Student: Which surface of the target does this nanobody cover? The target is an antibiotic biosynthesis monooxygenase from Bacillota.

Target sequence: MIRVVATFTLKPGHVQEAVEMVRELVELTRREAGCAAYDLAQSTKDEDVLVVLEAWESQAHLDAHSASAHFTAIVPRLAALCAVPPVVDTFTQLI

Starting nanobody: QVKLQQSGGGLVQPGGSLRLSCAASESVSIISVMGWYRQAPGNQRELVATISRDGFTNYADSVKGRFTISRDNAKNTVYLQMNNLEPGDTAVYYCNLWELDVSGKLSNYWGQGTQVTVSS

The predicted pose of the binder on its target:
Amino acid sequence: MIRVVATFTLKPGHVQEAVEMVRELVELTRREAGCAAYDLAQSTKDEDVLVVLEAWESQAHLDAHSASAHFTAIVPRLAALCAVPPVVDTFTQLI
Amino acid sequence: QVKLQQSGGGLVQPGGSLRLSCAASESVSIISVMGWYRQAPGNQRELVATISRDGFTNYADSVKGRFTISRDNAKNTVYLQMNNLEPGDTAVYYCNLWELDVSGKLSNYWGQGTQVTVSS
């Protein structure tokens, strides 16, 4: 299982716009082969910080996600809406 | 490795204009965002403007209507046209490239910085 934490620090006051951008992304991604979890969450300490919490059965499934039409259409625009460049951390699940 | 080479900048009077350029050393991904950030002494680096490869733009509120970001995808170059400059625009301006490569790997690159000084 590959786990991913993607962090988007939005330009202030743009959370609702970001949620609207990614609604279809989340719905389509959850239908992809090998997607075990794909959840958008907001930081409880900073309302402008969003994370996508992901779980993929393999690296190959994650690579296919990154090439998908819904990813390539939406993620660059979400990244452009951020106050700082997004951060993506990947992990091999041990437990 | 991608390197970002910045050009432009300098000293200008209030109300003046400057154009910044930033060229990537290699072809950038179709999934990429280029942008400009700035940092004044004693402050944190802040967003100025971003542009996706398909032309979706975002601006800091303080520069809307005065600054225009554009990119030439064939030249792997992003531009910032800065009009009606104010003393508050004085900062080091940094070019940024955020991209996925052909294997889906995410990369984030910064230019060397260029000084913009707006002074009477």

Tutor: It covers a helical patch, the adjoining loops and a strand near the target's C-terminus. All structures and effects here are computed, with each design judged at its predicted interface, and none is measured. Numbering runs sequentially along each chain, without an antibody scheme.

Student: Does the V33F, N58I mutant enhance binding over the start, our first working design?

Tutor: No, it reduces predicted binding. In the binder, CDR1's Val33 rests on target Pro76, Ala79 and Ala80, while CDR2's Asn58 hydrogen-bonds to target Lys11 and the Ala80 backbone. The mutant docks differently, with both new side chains against target Ala83 and Val84. Added bulk or lost hydrogen bonds could explain the shift.

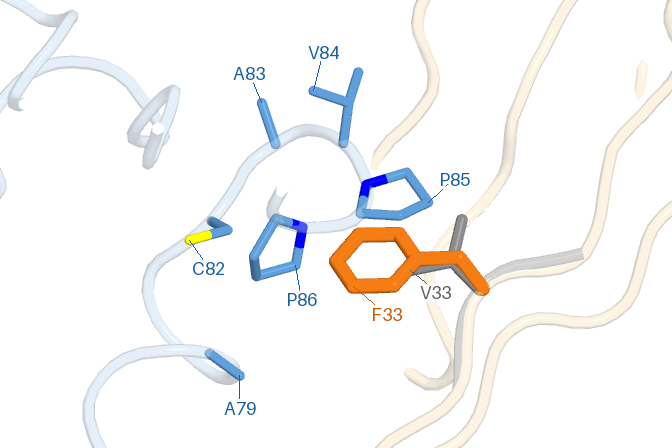
V33F near target Cys82 to Pro85, with the old binder laid onto the new pose, the old side chain gray, the new one orange and target residues blue. The close-ups each come from a single predicted structure, whose polar contacts are dashed; only those that persist from model to model count as bonds in the text.

Student: Do T50D and N58Y leave binding better or worse than the working design?

Tutor: Far worse, by prediction, with no reliable docking. Binder Thr50, also in CDR2, normally joins Asn58 in hydrogen-bonding to the target's Ala80 backbone. A carboxylate probably suits that snug site poorly, though the tyrosine may share the blame.

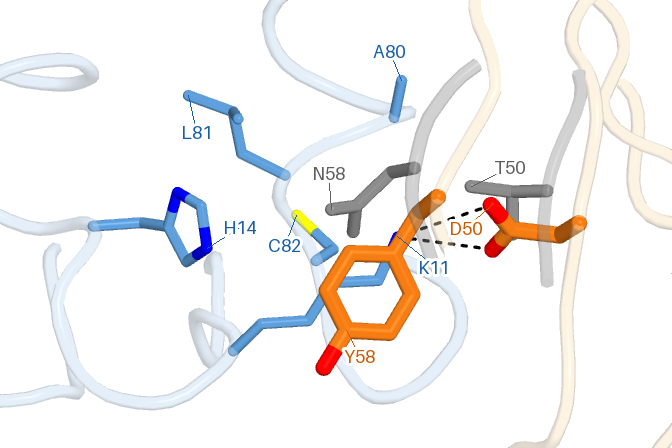
T50D and N58Y near target Lys11, Ala80 and Leu81.

Student: Does pairing I31L with V33I improve or worsen binding?

Tutor: It greatly worsens predicted binding. The original CDR1 residues lie against target Thr72, Pro76, Ala79 and Ala80, and the mutant has no dependable placement. Both replacements remain hydrophobic, so shape may matter here.

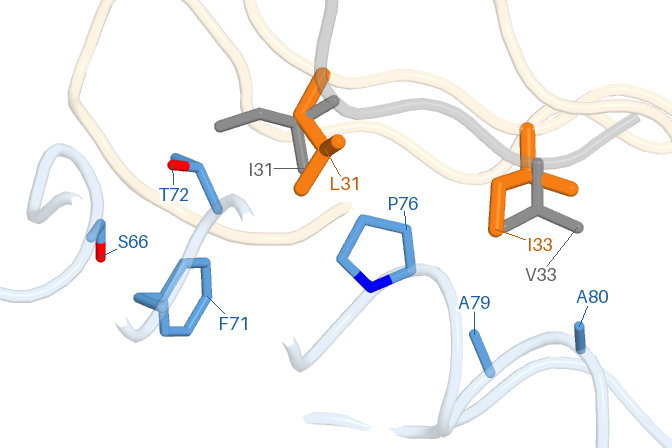
I31L and V33I near target Thr72, Pro76, Ala79 and Ala80.

Student: What is the expected effect of T50L with N58L?

Tutor: They are expected to diminish binding sharply, and no convincing complex emerges. Leucine side chains cannot supply the original hydrogen bonds to target Ala80 and Lys11, which suggests this spot needs polar partners.

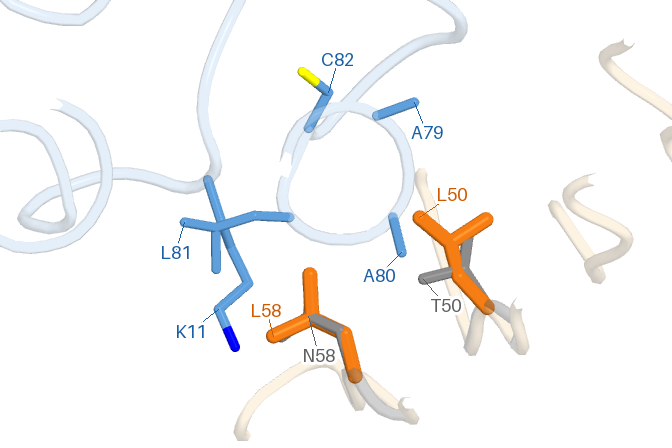
T50L and N58L, laid onto the earlier design's pose, near target Lys11 and Ala80.

Student: What do S52T and V102P do to affinity?

Tutor: They raise predicted affinity, and both enter the working design. In CDR2, Ser52 touches target Pro76, while threonine, with its extra methyl, also reaches Arg77. Binder Phe56 gains target Leu81, although binder Ile31 and Leu47 lose their contacts with Pro76 and Lys11, respectively. Position 102 in CDR3 makes no lasting contact either way. Proline might stiffen that loop, but neither replacement can claim sole credit.

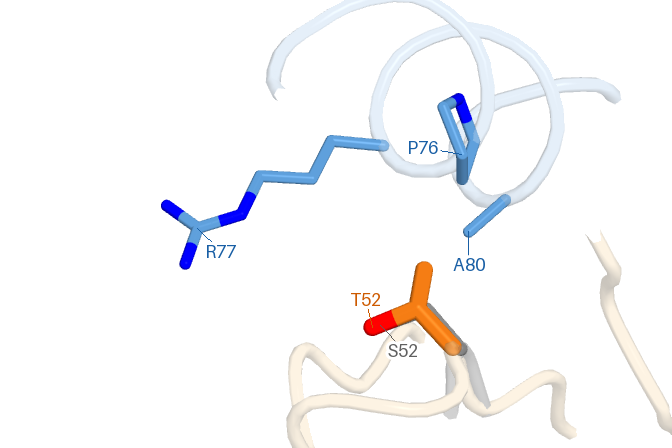
S52T beside target Pro76, Arg77 and Ala80.

Student: Are T52E and F56Q good or bad news for binding?

Tutor: Very bad news in the prediction, which finds no trustworthy arrangement. Binder Thr52 and Phe56 cover target Pro76, Arg77, Ala80 and Leu81. Two flexible polar side chains probably replace that packing poorly.

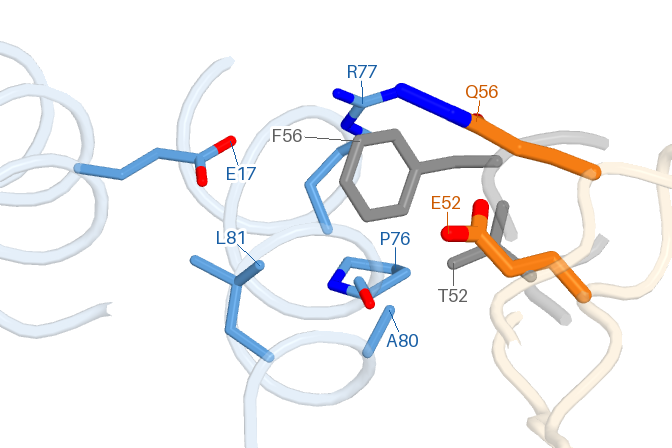
T52E and F56Q near target Pro76, Arg77 and Leu81.

Student: Does the S32T, F56Y mutant enhance binding?

Tutor: No, it greatly reduces predicted binding. Binder Tyr56 gains a hydrogen bond to target Glu17 and keeps Arg77 and Ala80, but loses Leu81. In CDR1, residue 32 gives up a faint touch on target Pro76 as Ile31 regains it. These modest changes don't explain so large a drop.

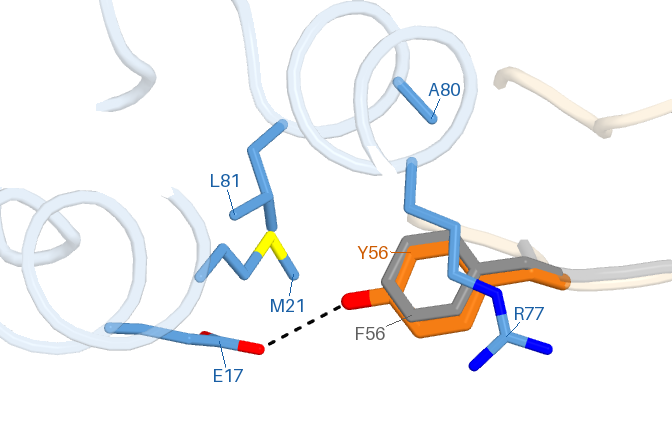
F56Y among target Glu17, Arg77, Ala80 and Leu81.

Student: Is binding better or worse with F56W and N96K?

Tutor: Much worse, as modelled. Binder Trp56 adds target Met21 to its contacts, and Lys96 in CDR3 leans on target Pro85, which asparagine only grazes. However, binder Asp61 loses a salt bridge to target Lys11, and binder Trp98 loses its hydrogen bond to the Pro86 backbone. The larger residues may unsettle the surrounding fit.

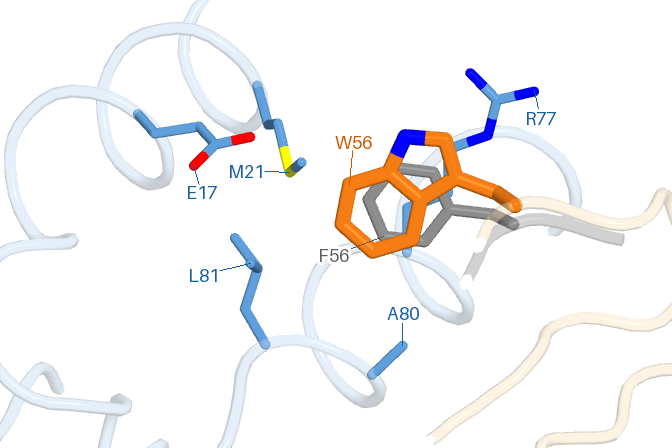
F56W among target Met21, Arg77, Ala80 and Leu81.

Student: Can you tell me whether S32I with T50K improves or worsens binding?

Tutor: It worsens predicted binding severely, leaving no credible docking. Binder Ser32 hardly meets the target, so I suspect the long, charged lysine replacing Thr50 against target Ala80, though the pair doesn't isolate it.

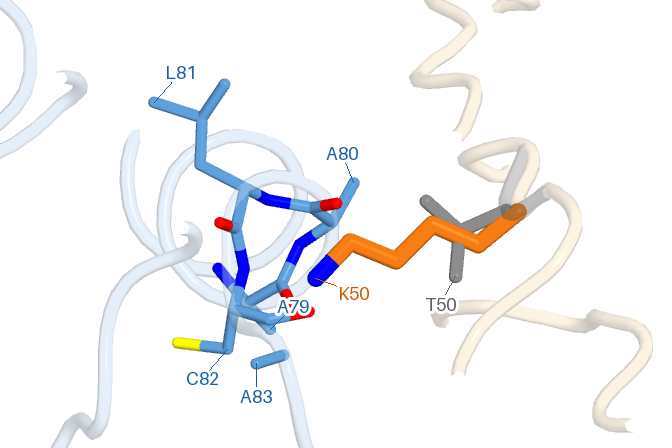
T50K, laid onto the earlier design's pose, near target Ala79 to Ala83.

Student: What should I expect from T52S with F56N?

Tutor: Expect greatly diminished binding, with no settled placement. Serine at binder position 52 already docks in the starting design, so the likelier cause is trading Phe56's broad contact with target Arg77, Ala80 and Leu81 for a small amide.

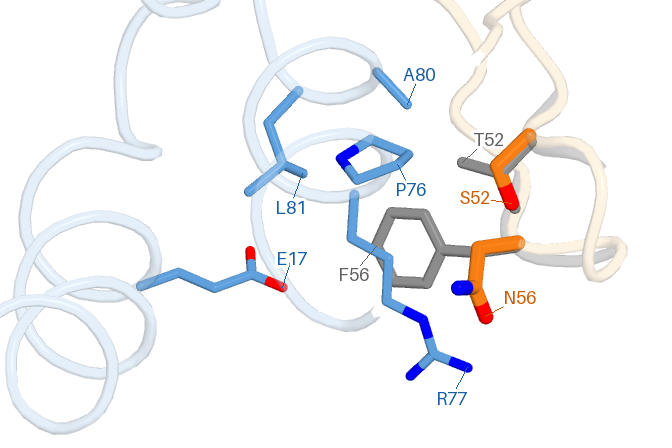
T52S and F56N, laid onto the earlier design's pose, near target Pro76, Arg77 and Leu81.

Student: What happens to affinity with I30S and L106S?

Tutor: Predicted affinity rises, and the working design takes both. In CDR3, Leu106 simply rests on target Val88. Ser106 keeps that contact and adds hydrogen bonds to Val88's backbone, one from its own backbone, perhaps because a smaller residue lets the loop approach the strand. Binder Leu100 also reaches Val88, Ser103's backbone bonds to target Gln59, and Ile31 recovers target Pro76. Binder position 30 has no stable contact before or after, but could act indirectly.

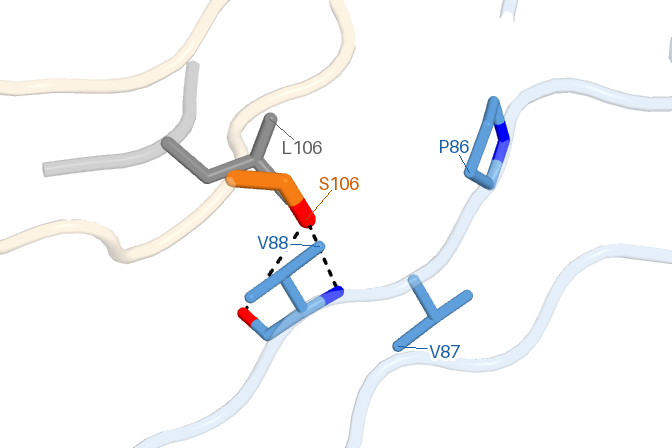
L106S beside target Pro86, Val87 and Val88.

Student: Is T50Y with N108T good or bad news?

Tutor: Bad news: predicted binding suffers. Binder Tyr50 still touches target Ala80 but lacks threonine's hydrogen bond, a plausible cause. CDR3 position 108 keeps its contact with target Pro85, and a new bond from framework Tyr37 to the target's Ala83 backbone apparently doesn't compensate.

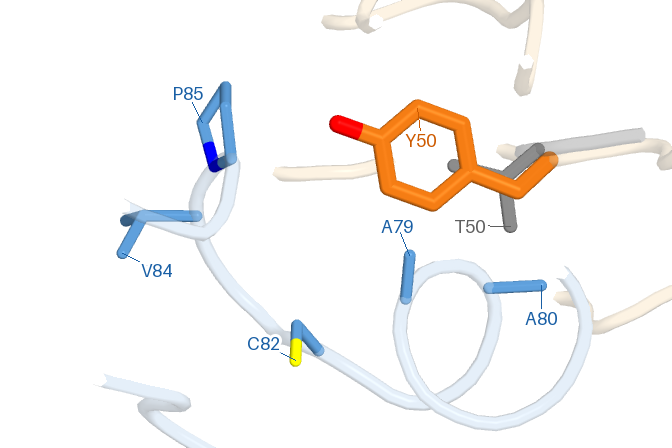
T50Y near target Ala79, Ala80 and Val84.

Student: Does the I31T, G104R mutant enhance binding?

Tutor: No, predicted binding is essentially unaltered, so the working design stays. Where CDR3's glycine only skims the target, Arg104 forms a salt bridge with target Glu54 and lies against Leu62, Ser66 and Phe71. Meanwhile, binder residue 31 loses target Thr72, and the bond to target Gln59 disappears. Gains and losses may cancel.

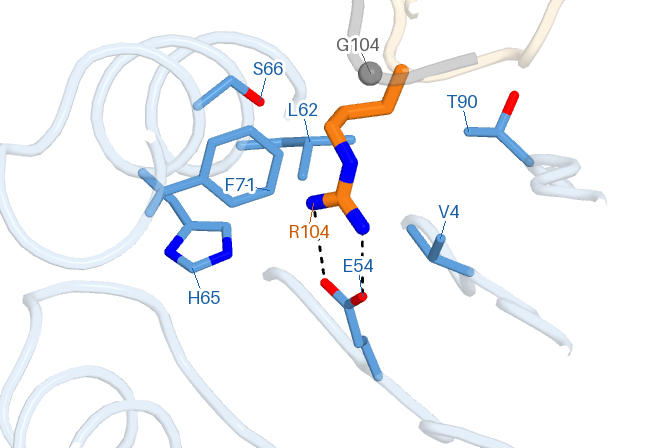
G104R among target Glu54, Leu62, Ser66 and Phe71.

Student: Do N58E and S103A leave binding better or worse?

Tutor: Neither; modelled binding looks about equal, and they aren't kept. Binder Glu58 exchanges asparagine's hydrogen bonds for a salt bridge to target Lys11, but sits near the negative Glu17, which may offset it. Binder residue 103 bonds to target Gln59 through its backbone, and alanine preserves that.

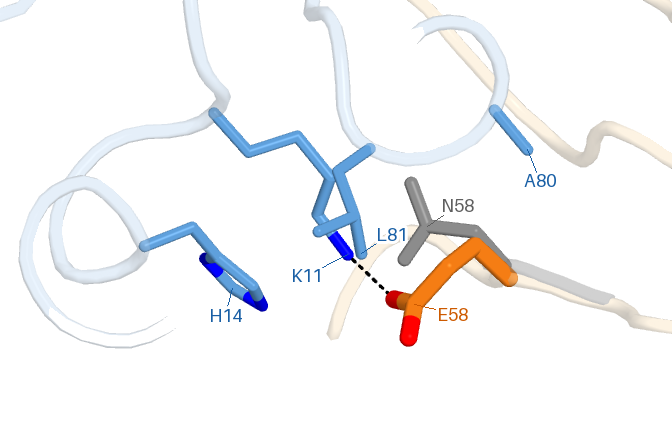
N58E near target Lys11, Ala80 and Leu81.

Student: Does P102L with S107H improve or worsen binding?

Tutor: Neither; the prediction looks neutral, and the working design stands. Binder Pro102 merely brushes target Asp63 and Ser66, leucine brushes only Asp63, and position 107 holds no persistent contact. There seems little to gain or lose.

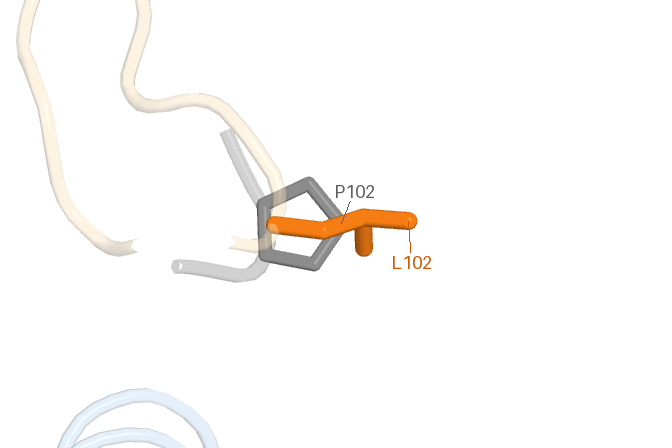
P102L, with no target residue close enough to be drawn.

Student: What is the expected effect of F56E with S106Y?

Tutor: They are expected to have about no effect, and neither is carried forward. Binder Glu56 gives up target Ala80 and Leu81 but forms a salt bridge with Arg77, while binder Asp54 and Thr52 lose their hold on that arginine. Binder Tyr106 touches target Val88 without serine's hydrogen bonds, and Ile31 slips off target Pro76. The new charge pair may compensate, but the contacts don't fully explain the tie.

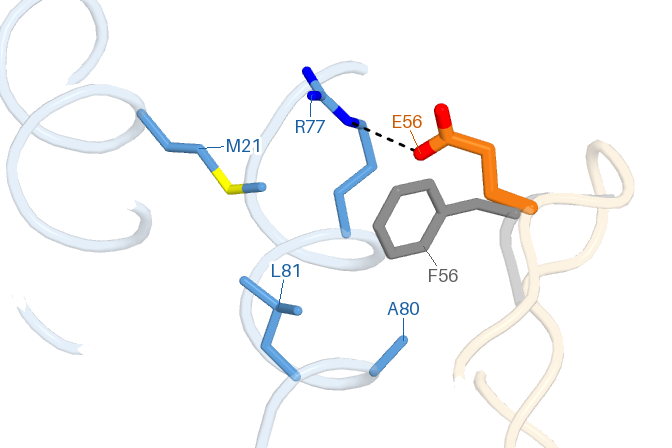
F56E near target Arg77, Ala80 and Leu81.

Student: What do K105Q and S107K do to affinity?

Tutor: They raise computed affinity, and both join the working design. In CDR3, Lys105 scarcely reaches target Val88 and Asp89, whereas glutamine nestles against Thr90 and hydrogen-bonds to it. Binder Ser106 adds target Val87, while position 107 still lacks a regular partner. A longer grip on the strand plausibly helps, though either replacement may contribute.

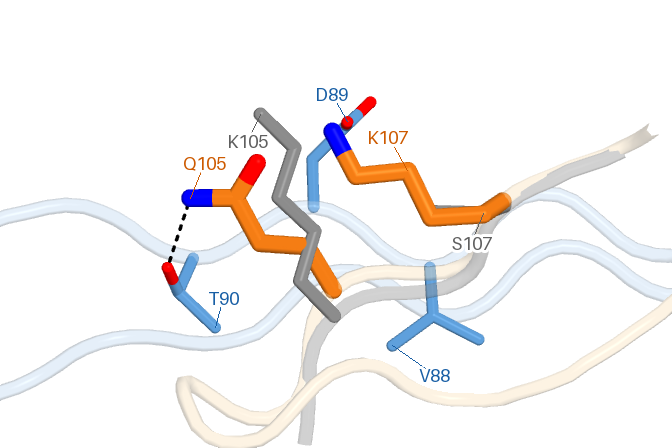
K105Q and S107K near target Val88, Asp89 and Thr90.

Student: Are D54I and F56R good or bad news for binding?

Tutor: Bad news: predicted binding falls steeply. In CDR2, Ile54 loses aspartate's salt bridge to target Arg77, Arg56 puts a positive charge beside that same residue, and Thr52 loses touch with it. Attraction probably gives way to repulsion.

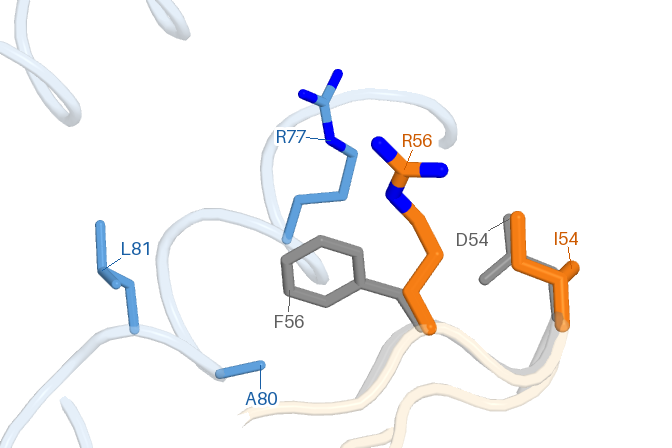
D54I and F56R near target Arg77, Ala80 and Leu81.

Student: Which design comes out best overall?

Tutor: The one carrying I30S, S52T, V102P, K105Q, L106S and S107K, which is predicted to bind far better than the start.

Final sequence: QVKLQQSGGGLVQPGGSLRLSCAASESVSSISVMGWYRQAPGNQRELVATITRDGFTNYADSVKGRFTISRDNAKNTVYLQMNNLEPGDTAVYYCNLWELDPSGQSKNYWGQGTQVTVSS

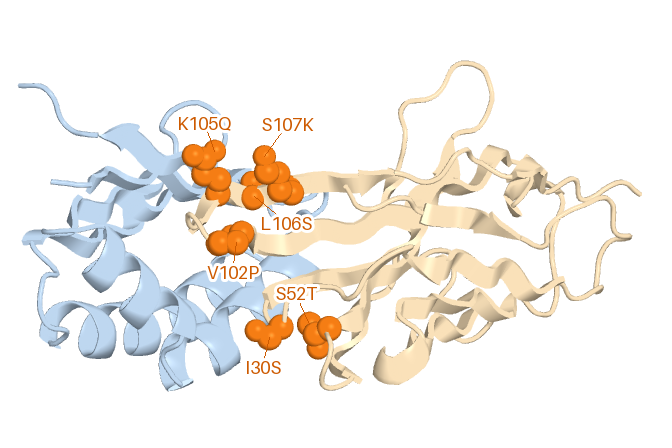
The final complex, with the target pale blue, the binder pale orange and side chains that differ from the start as orange spheres.

Student: So what does this target want from a binder?

Tutor: The replacements come in pairs, so single-position preferences are inferences. Against the target's helical patch, the predictions favor branched hydrophobic Ile31 and Val33, threonine at 52, and polar Thr50 and Asn58 bonding to the target's Ala80 backbone. Target Arg77 suits a nearby acid, Asp54, alongside Phe56, although glutamate at 56 is tolerated in one pairing.

Further along, binder Tyr37, Trp98 and Trp110 surround target Pro85 with aromatic rings, and binder Leu100 spans target Phe71 and Val88, though no mutant varies these. Along the target's strand, the predictions favor a small polar residue at binder position 106 and glutamine at 105, hydrogen-bonding to Val88 and Thr90.

They disfavor replacing the binder's Thr50, enlarging Val33, making 58 hydrophobic, putting larger rings or neutral amides at 56, and facing target Arg77 with another positive charge.